The starting design is a 228-residue antibody Fv lying across the strands and loops of its target, a MazF protein (transcriptional modulator of MazE/toxin) from the Bacteroidota/Chlorobiota group.

Target sequence: MKKGKIVLVPFPFTDLKGSKIRPAIILVNKESDIILAFISTQLNWTEKSDILLEPSSINGLKKTSVLRLSKIVTLHKNLILGEIGELDAKLRKTLNDNLMYLFKLK

Starting design: VH: QVQLVQSGAEVKKPGASVKVSCKAFGYTKTLNYAHWVRQAPGQGLEWVGWISLNSGSARYAQKFQGRVTMTRDTSISTAYMELSRLRSDDTAVYYCARVDYEDDTLKMDYWGQGTMVTVSS VL: DIQMTQSPSSVSASVGDRVTIACQASQSIGLLLNWYQQRPGKAPQLLIYKASTLYSGVPSRFSGSGSGTDFTLTINSLQPEDFATYYCQQMFISNFTFGGGTKLEIK

Backbone model:
């Protein structure tokens, strides 16, 4: 599993058990764990680090979505339930730029 | 309507390999996984693994690691499962199932007819 | 891996009876549980997904309930075609384990 792959994972809430399966993008592939950022279909408010994702055959999304880079989680690889695609190549620079913005590295 | 058609029954000797195919007809889903499930005679269902038809990435149950390989050919909408170093306890019906992601969940909503693999000396 | 335990392993019932089948997960799986029916000599068929949602075309006499670790399939007013084996399956962790099955037999 490589950075930029879009995978399906159970979505945890602090007060709810993992009752939904949600898309996320792989940011870092570690030995037993994966660092991910969640993808949401809720478009009513955005942060500057968010990335708009339109459905494509490459990314496998069914609806216009937002990659929320601030919603980062580390999960064990066993919680990856499938792969639906990868980030469109035209967005790779934007991904890196927005991560640097989020972490105040530029 | 989606139909999954699997390859025919196989009779194999211990130590051999078998490759089962699963071809989809009427496929219209944009998101697709092929899962493989087996059932020994008189026994329950056992998950073998999945393959993403989009990426070719596969995950196997630990029991089958090192003996199973899953592949696909997207040009003919076909998934494959190969099981090597066969033993008599690998005798089972092998099912493929297509999984879709919808309504925030995964569903195994279309199943192939099954492929009987018999391993005997 | 998550262990899925079904009970009972078999049940005898008559047409018109109400039957319940239990499925227990070794750890919480939220609502990520599916139910399947398998008639003799046939592939499994999806009945219920996400613990309680009926799959398209499934008769309303079937219902599912539960969350976390404890789940129930209920069949109200059994019909002759309902005599089959029933399996639960967890969809929370990638070794998508099945329960051992419950065989429903005619009395």
């Amino acid at each position: 599993m490589k950075k930029g792959k879009i995978v399906l994972v159970p979505f945890p809430f602090t007060d709810l058990k993992g009752s939904k399966i949600r898309p996320a993008i792989i940011l870092v592939n570690k030995e037993s764990d994966i660092i991910l950022a969640f993808i949401s279909t809720q478009l009513n408010w955005t942060e500057k680090s968010d990335i708009l994702l339109e459905p494509s055959s490459i990314n496998g999304l069914k609806k216009t979505s937002v990659l929320r880079l601030s919603k980062i989680v580390t999960l064990h690889k066993n919680l990856i339930l499938g792969e639906i695609g990868e980030l469109d190549a035209k967005l790779r620079k934007t991904l890196n730029d927005n991560l640097m913005y989020l972490f105040k590295l530029k | 309507q989606v139909q999954l058609v699997q390859s025919g029954a196989e009779v194999k000797k211990p130590g051999a390999s078998v490759k089962v195919s699963c071809k989809a007809f009427g496929y219209t889903k944009t998101l697709n996984y092929a899962h493989w499930v087996r059932q020994a005679p008189g026994q329950g269902l056992e998950w073998v693994g999945w393959i993403s038809l989009n990426s070719g990435s596969a995950r196997y149950a630990q029991k089958f690691q090192g003996r199973v390989t899953m592949t696909r050919d997207t040009s003919i909408s076909t998934a494959y499962m190969e099981l090597s170093r066969l033993r008599s306890d690998d005798t089972a019906v092998y099912y493929c199932a297509r999984v879709d992601y919808e309504d925030d969940t995964l569903k195994m909503d279309y199943w192939g007819q099954g492929t009987m693999v018999t391993v005997s000396s | 891996d998550i262990q899925m335990t079904q009970s009972p392993s078999s049940v005898s019932a008559s047409v018109g009876d109400r039957v319940t089948i239990a499925c227990q997960a070794s750890q919480s799986i939220g609502l990520l549980l599916n139910w399947y029916q398998q008639r003799p000599g046939k592939a499994p068929q999806l009945l219920i997904y996400k613990a309680s949602t009926l799959y398209s075309g499934v008769p309303s006499r079937f219902s599912g309930s539960g969350s976390g670790t404890d789940f129930t399939l209920t069949i109200n007013s059994l019909q002759p075609e309902d005599f089959a084996t029933y399996y639960c399956q967890q969809m929370f962790i990638s070794n998508f384990t099945f329960g051992g099955g419950t065989k429903l037999e005619i009395k």

HC and LC mark the binder's heavy and light chains, each numbered sequentially, and residues without either prefix belong to the target. CDR-H3 sits on L8 and I21 and reaches K62, while CDR-H2 follows the stretch from L81 to I84, with CDR-H1 alongside. On the light side, CDR-L1 rests against S19 and I21, and CDR-L3 meets P10, N78, L79 and L81. However plausible they look, the structures and binding effects here are all computed, not measured.

As a variant of the starting design, HC Y101F is predicted to be a weaker binder. This CDR-H3 tyrosine lies against L8, I21 and P23, hydrogen bonds to the I21 backbone, and engages K62 through its own main chain. Phenylalanine keeps the ring, so the missing hydroxyl is the likely cost, although the mutant cannot be placed reliably enough to confirm that. The start remains the working design.

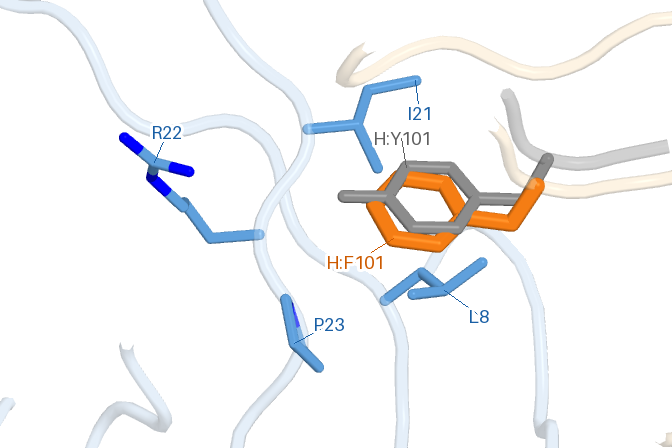
HC Y101F, with the old side chain in gray, the new one in orange, and target L8, I21, R22 and P23 in blue. Each close-up shows one of several predicted models, with close polar atoms joined by dashes; the discussion ignores those that don't recur across predictions.

For LC S28G, the computed affinity shows no real departure from the working design. Neither serine nor glycine keeps a lasting contact with the target from this CDR-L1 position. LC I93 comes away from N78, apparently at little cost, and the serine stays.

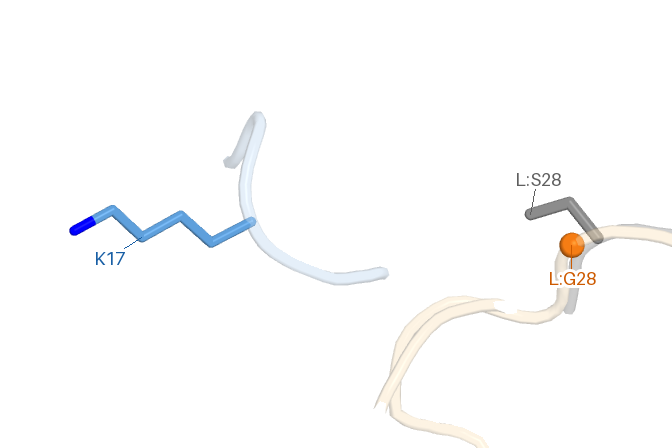
LC S28G, shown with target K17.

Carrying LC F96Y, the binder is expected to match the working design. The CDR-L3 ring rests on L81 in both versions, and tyrosine adds a hydrogen bond to that residue's backbone. The bond may only repay the cost of taking a hydroxyl out of water. The mutation is not kept.

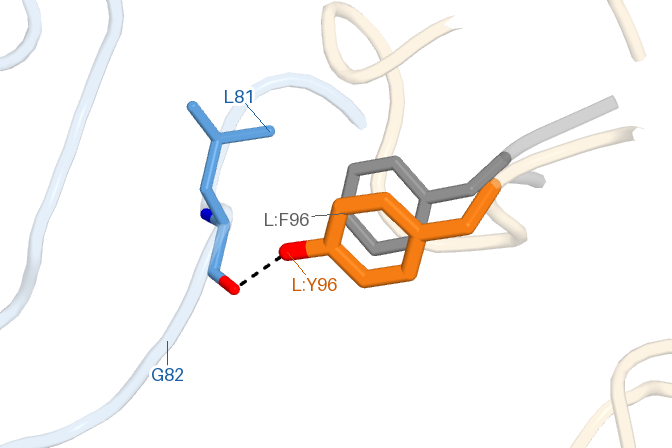
LC F96Y beside target L81 and G82.

With HC Y101N, predicted affinity is greatly diminished versus the working design. The model gives no dependable placement for this mutant. Asparagine can hydrogen bond, but it is probably too short to reach the I21 backbone, and it has no ring to cover L8, I21 and P23. Losing both features would explain a heavier penalty than phenylalanine's, and the tyrosine stays.

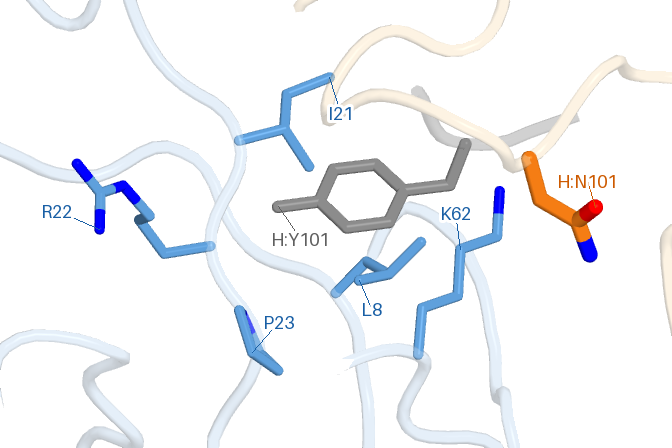
HC Y101N laid onto the earlier design's pose, with target L8, I21, R22, P23 and K62.

The HC Y33F mutant's affinity is estimated to be far higher than that of the working design. Tyrosine at this CDR-H1 position leans only on L8, whereas phenylalanine also lies against G82, E83 and I84. Nearby, HC N54 gains a hydrogen bond to the backbone of target S57. Presumably the ring settles more closely into this largely nonpolar patch once there is no hydroxyl to accommodate. This mutant becomes the working design.

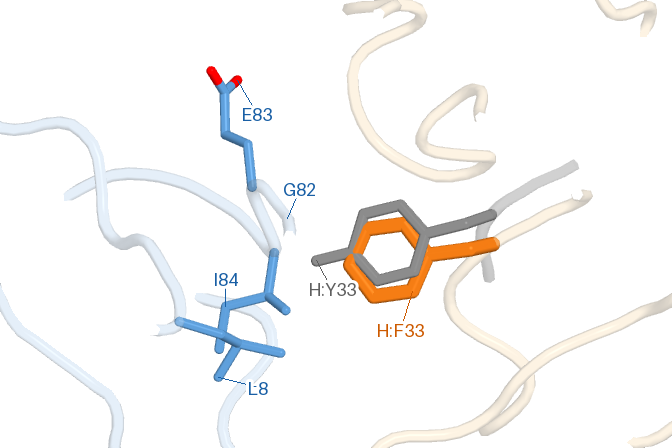
HC Y33F with target L8, G82, E83 and I84.

Made from that new working design, HC F33T is a weaker binder in the prediction. Threonine only grazes G82 and E83 and gives up L8 and I84. The surroundings adjust: HC N32 picks up I84, HC S52 trades its hydrogen bond to E83 for simple contact, and HC N54 and HC R59 lose bonds to the backbone of target S57 and I80, respectively. A small branched side chain seems unable to fill the ring's space, and phenylalanine is retained.

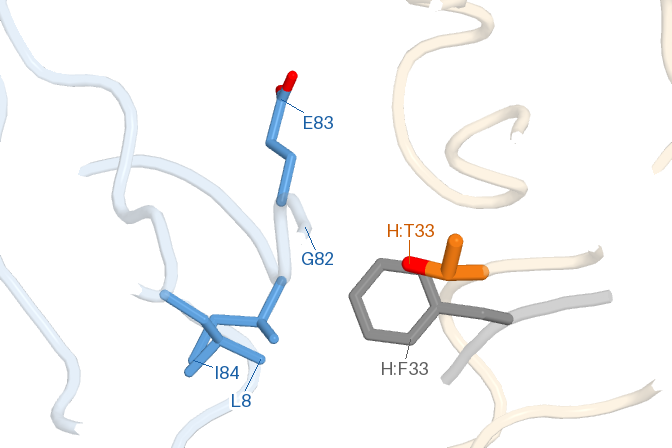
HC F33T with target L8, G82, E83 and I84.

HC S57T brings no appreciable change in modelled affinity. In the working design this CDR-H2 serine rests against E83. Threonine does the same and adds a hydrogen bond to it, but HC R59 lets go of the I80 backbone. The gain and loss may cancel, and the serine stays.

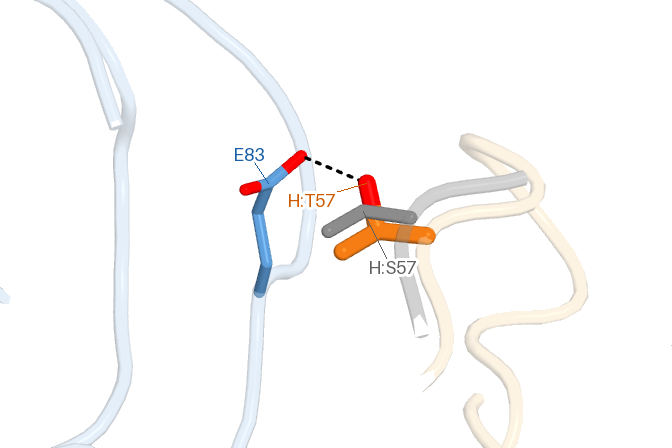
HC S57T next to target E83.

Carrying HC D104L, the binder forms a predicted interaction far weaker than the working design's. The CDR-H3 aspartate lies along K20 and pairs its main chain with that of I21, while the leucine mutant has no trustworthy pose. Leucine could in principle make the same backbone bond, so the carboxylate probably matters, either by complementing the lysine's charge or by shaping the loop. Aspartate is kept.

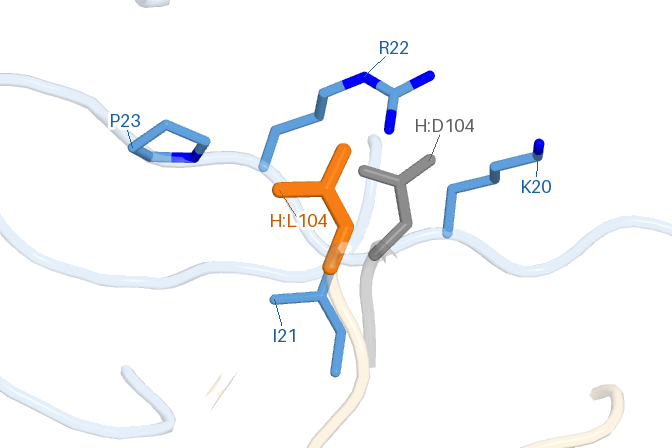
HC D104L with target K20, I21, R22 and P23.

With HC T30Q, computed affinity holds at about the working design's level. The CDR-H1 threonine has no persistent partner on the target, and the longer glutamine just brushes K62. So glancing a touch seems to be worth little, and the mutation is left behind.

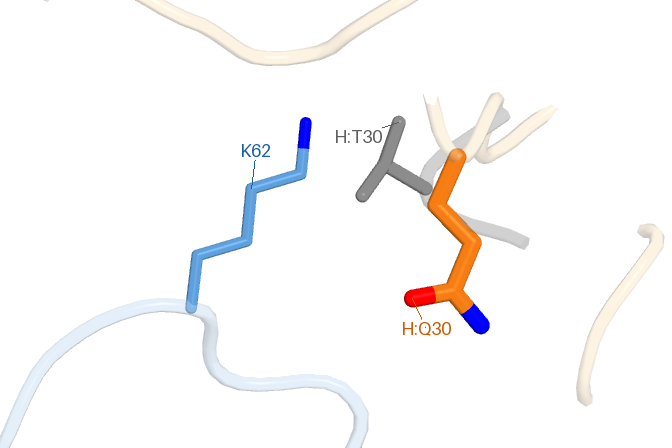
HC T30Q, shown with target K62.

The LC M91E mutant's affinity is estimated to be close to that of the working design. Methionine in CDR-L3 skims I21 and L81; glutamate sits more firmly on I21, and HC L106 gains contact with L8. Bringing a charge near these nonpolar residues may offset the closer fit. Methionine stays.

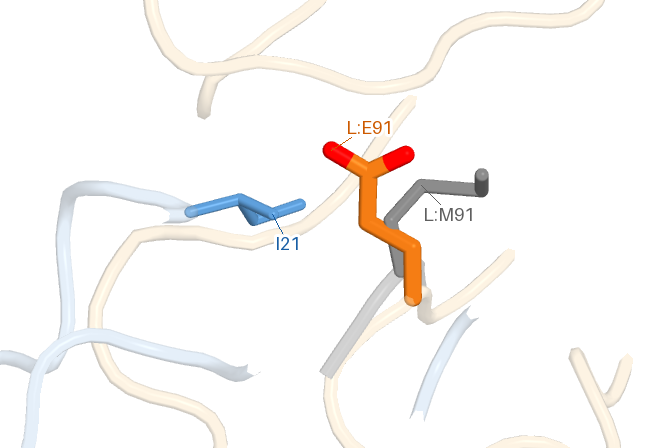
LC M91E beside target I21.

As a variant of the working design, HC W50M is predicted to bind more weakly. The CDR-H2 tryptophan covers L81 and G82, which methionine hardly reaches. Hydrogen bonds from HC R59 to K77 and from LC S94 to N78 also disappear. A broad, rigid ring suits the exposed backbone at a glycine and may steady the neighbouring contacts too. Tryptophan is retained.

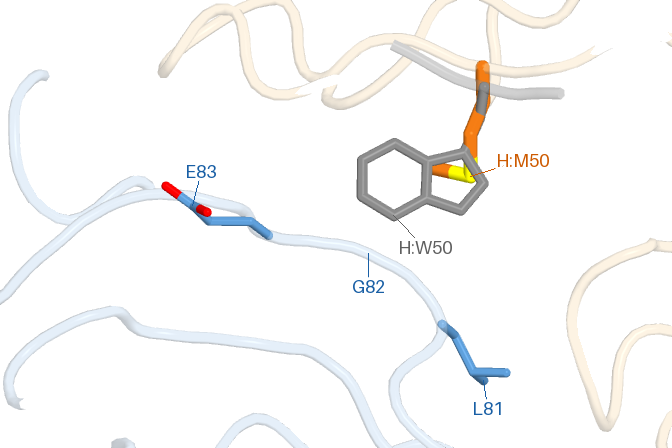
HC W50M with target L81, G82 and E83.

For HC R59N, the modelled affinity declines from the working design. Arginine extends from CDR-H2 to hydrogen bond with the backbone of K77 and I80, around the end of a short target helix. Asparagine holds no stable contact, most likely because it cannot span the gap, and the mutation is dropped.

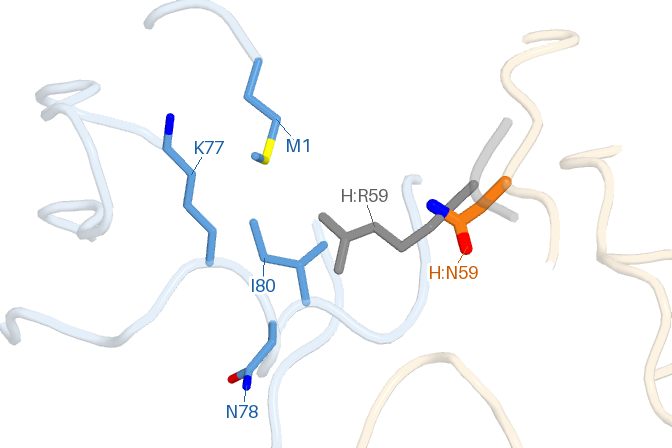
HC R59N with target M1, K77, N78 and I80.

With LC S28T, the binder is expected to hold the target about as well as the working design does. Serine here makes only a faint contact with L16, and threonine has no consistent one. Together with the glycine result, that suggests a peripheral position. The working design is unchanged.

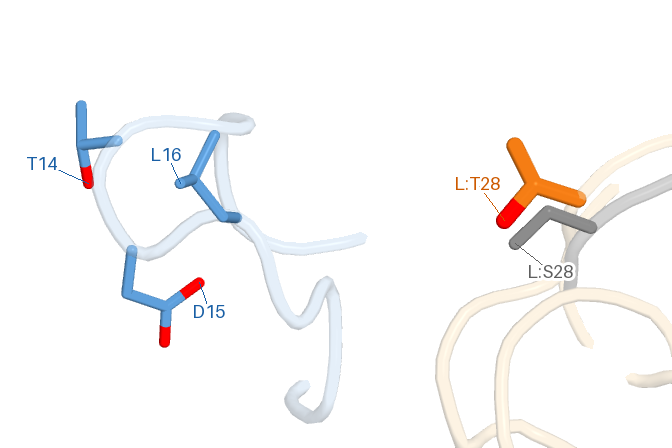
LC S28T, shown with target T14, D15 and L16.

HC T30L essentially retains the working design's predicted affinity. Where threonine has no regular contact, leucine just reaches K62, as glutamine does. Neither a polar nor a greasy extension appears to find anything useful here, and threonine stays.

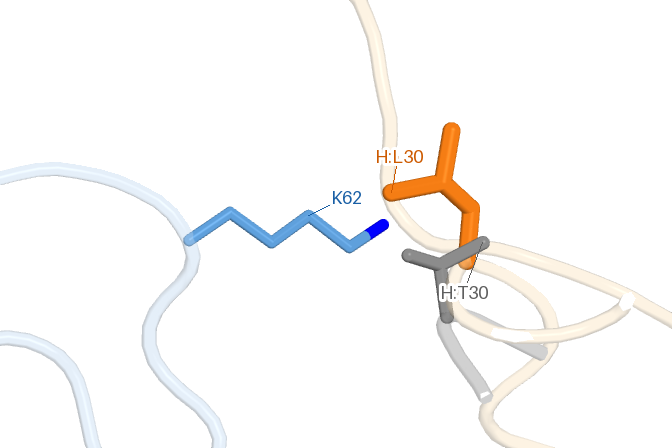
HC T30L, shown with target K62.

The estimate for LC L31I is close to the working design's affinity. The CDR-L1 leucine hydrogen bonds to S19 through its main chain, while isoleucine instead presses against G18 and S19. HC R59 also loses its bonds to K77 and I80. Given the cost of replacing that arginine, the contacts do not readily explain the neutral result. The mutation is not carried forward.

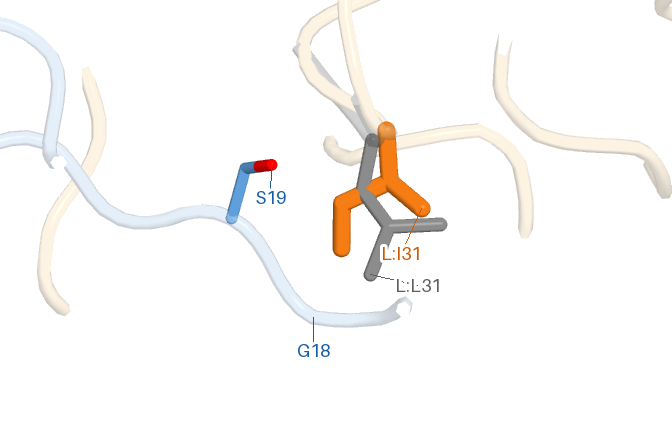
LC L31I beside target G18 and S19.

HC L106T makes a far weaker predicted binder than the working design. This CDR-H3 leucine bridges I21 and L81, linking the two target segments that form much of the site. With threonine, the binding arrangement becomes uncertain. A shorter, partly polar side chain would plausibly leave that hydrophobic surface poorly covered. Leucine is kept.

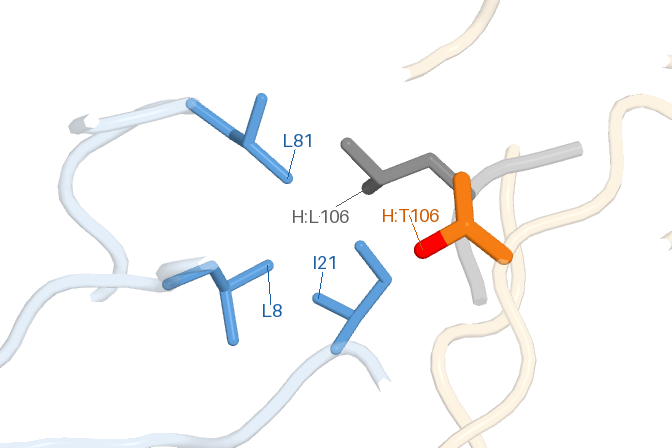
HC L106T with target L8, I21 and L81.

For HC N32E, computed affinity scarcely departs from the working design. The CDR-H1 asparagine only grazes K62, and glutamate turns this into a salt bridge, while HC Y101 slips off P23. Charge pairs that compete with water often yield little, and the lost contact may absorb any benefit. Asparagine stays.

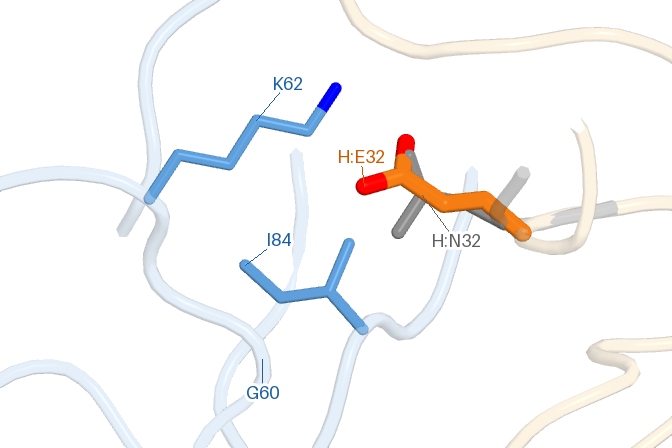
HC N32E with target G60, K62 and I84.

Carrying LC S94N, the binder forms an interaction predicted to be stronger than the working design's. Serine at this CDR-L3 position bonds to N78 main chain to main chain. Asparagine preserves that link and uses its side chain to bond to the backbone of N78 and I80. Elsewhere, HC D104 gains a salt bridge with K20, while HC N54 loses its bond to target S57 and HC R59 its bond to I80. The amide seems well placed to cap the helix end, though the salt bridge may contribute as well. The mutation is kept.

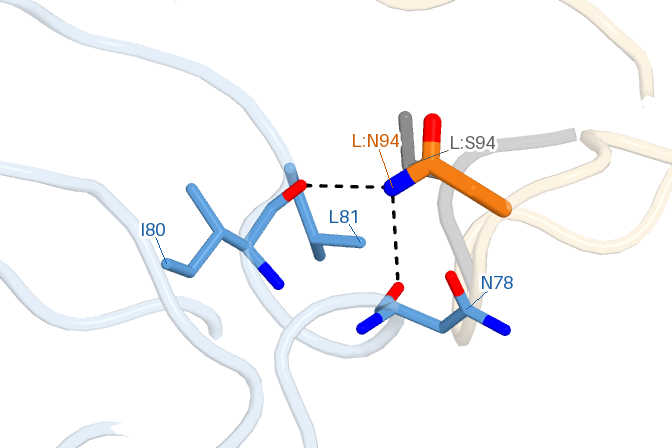
LC S94N with target N78, I80 and L81.

The best design overall is therefore HC Y33F + LC S94N, which is predicted to bind far better than the start and has a confidently modelled interface.

Final design: VH: QVQLVQSGAEVKKPGASVKVSCKAFGYTKTLNFAHWVRQAPGQGLEWVGWISLNSGSARYAQKFQGRVTMTRDTSISTAYMELSRLRSDDTAVYYCARVDYEDDTLKMDYWGQGTMVTVSS VL: DIQMTQSPSSVSASVGDRVTIACQASQSIGLLLNWYQQRPGKAPQLLIYKASTLYSGVPSRFSGSGSGTDFTLTINSLQPEDFATYYCQQMFINNFTFGGGTKLEIK

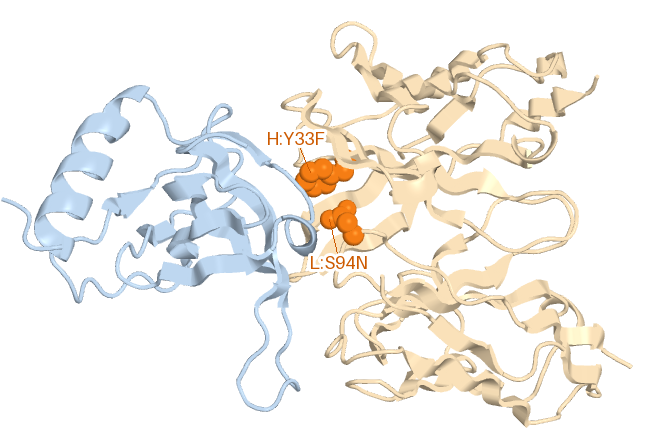
The whole final complex, with the target in pale blue, the binder in pale orange, and the side chains that differ from the start as orange spheres.

Against this target, the predictions favor close nonpolar coverage of L8, I21 and the stretch from L81 to I84. That means phenylalanine at HC 33, tryptophan at HC 50 and leucine at HC 106, where the smaller or more polar alternatives tried all fare worse. Aromatic hydroxyls have to be judged site by site: HC 33 does better without one, LC 96 is indifferent, and HC 101 prefers tyrosine, which both covers the surface and bonds to the I21 backbone.

Around that core, the predictions favor polar groups with suitable reach and charge: aspartate at HC 104 beside K20, and arginine at HC 59 and asparagine at LC 94 for the backbone from K77 to I80. They argue against shortening that arginine or making that aspartate hydrophobic. They also offer little reward for the substitutions tried at the rim, at LC 28 and HC 30, and show that an added hydrogen bond or salt bridge, as at HC 57 or HC 32, need not raise the expected affinity.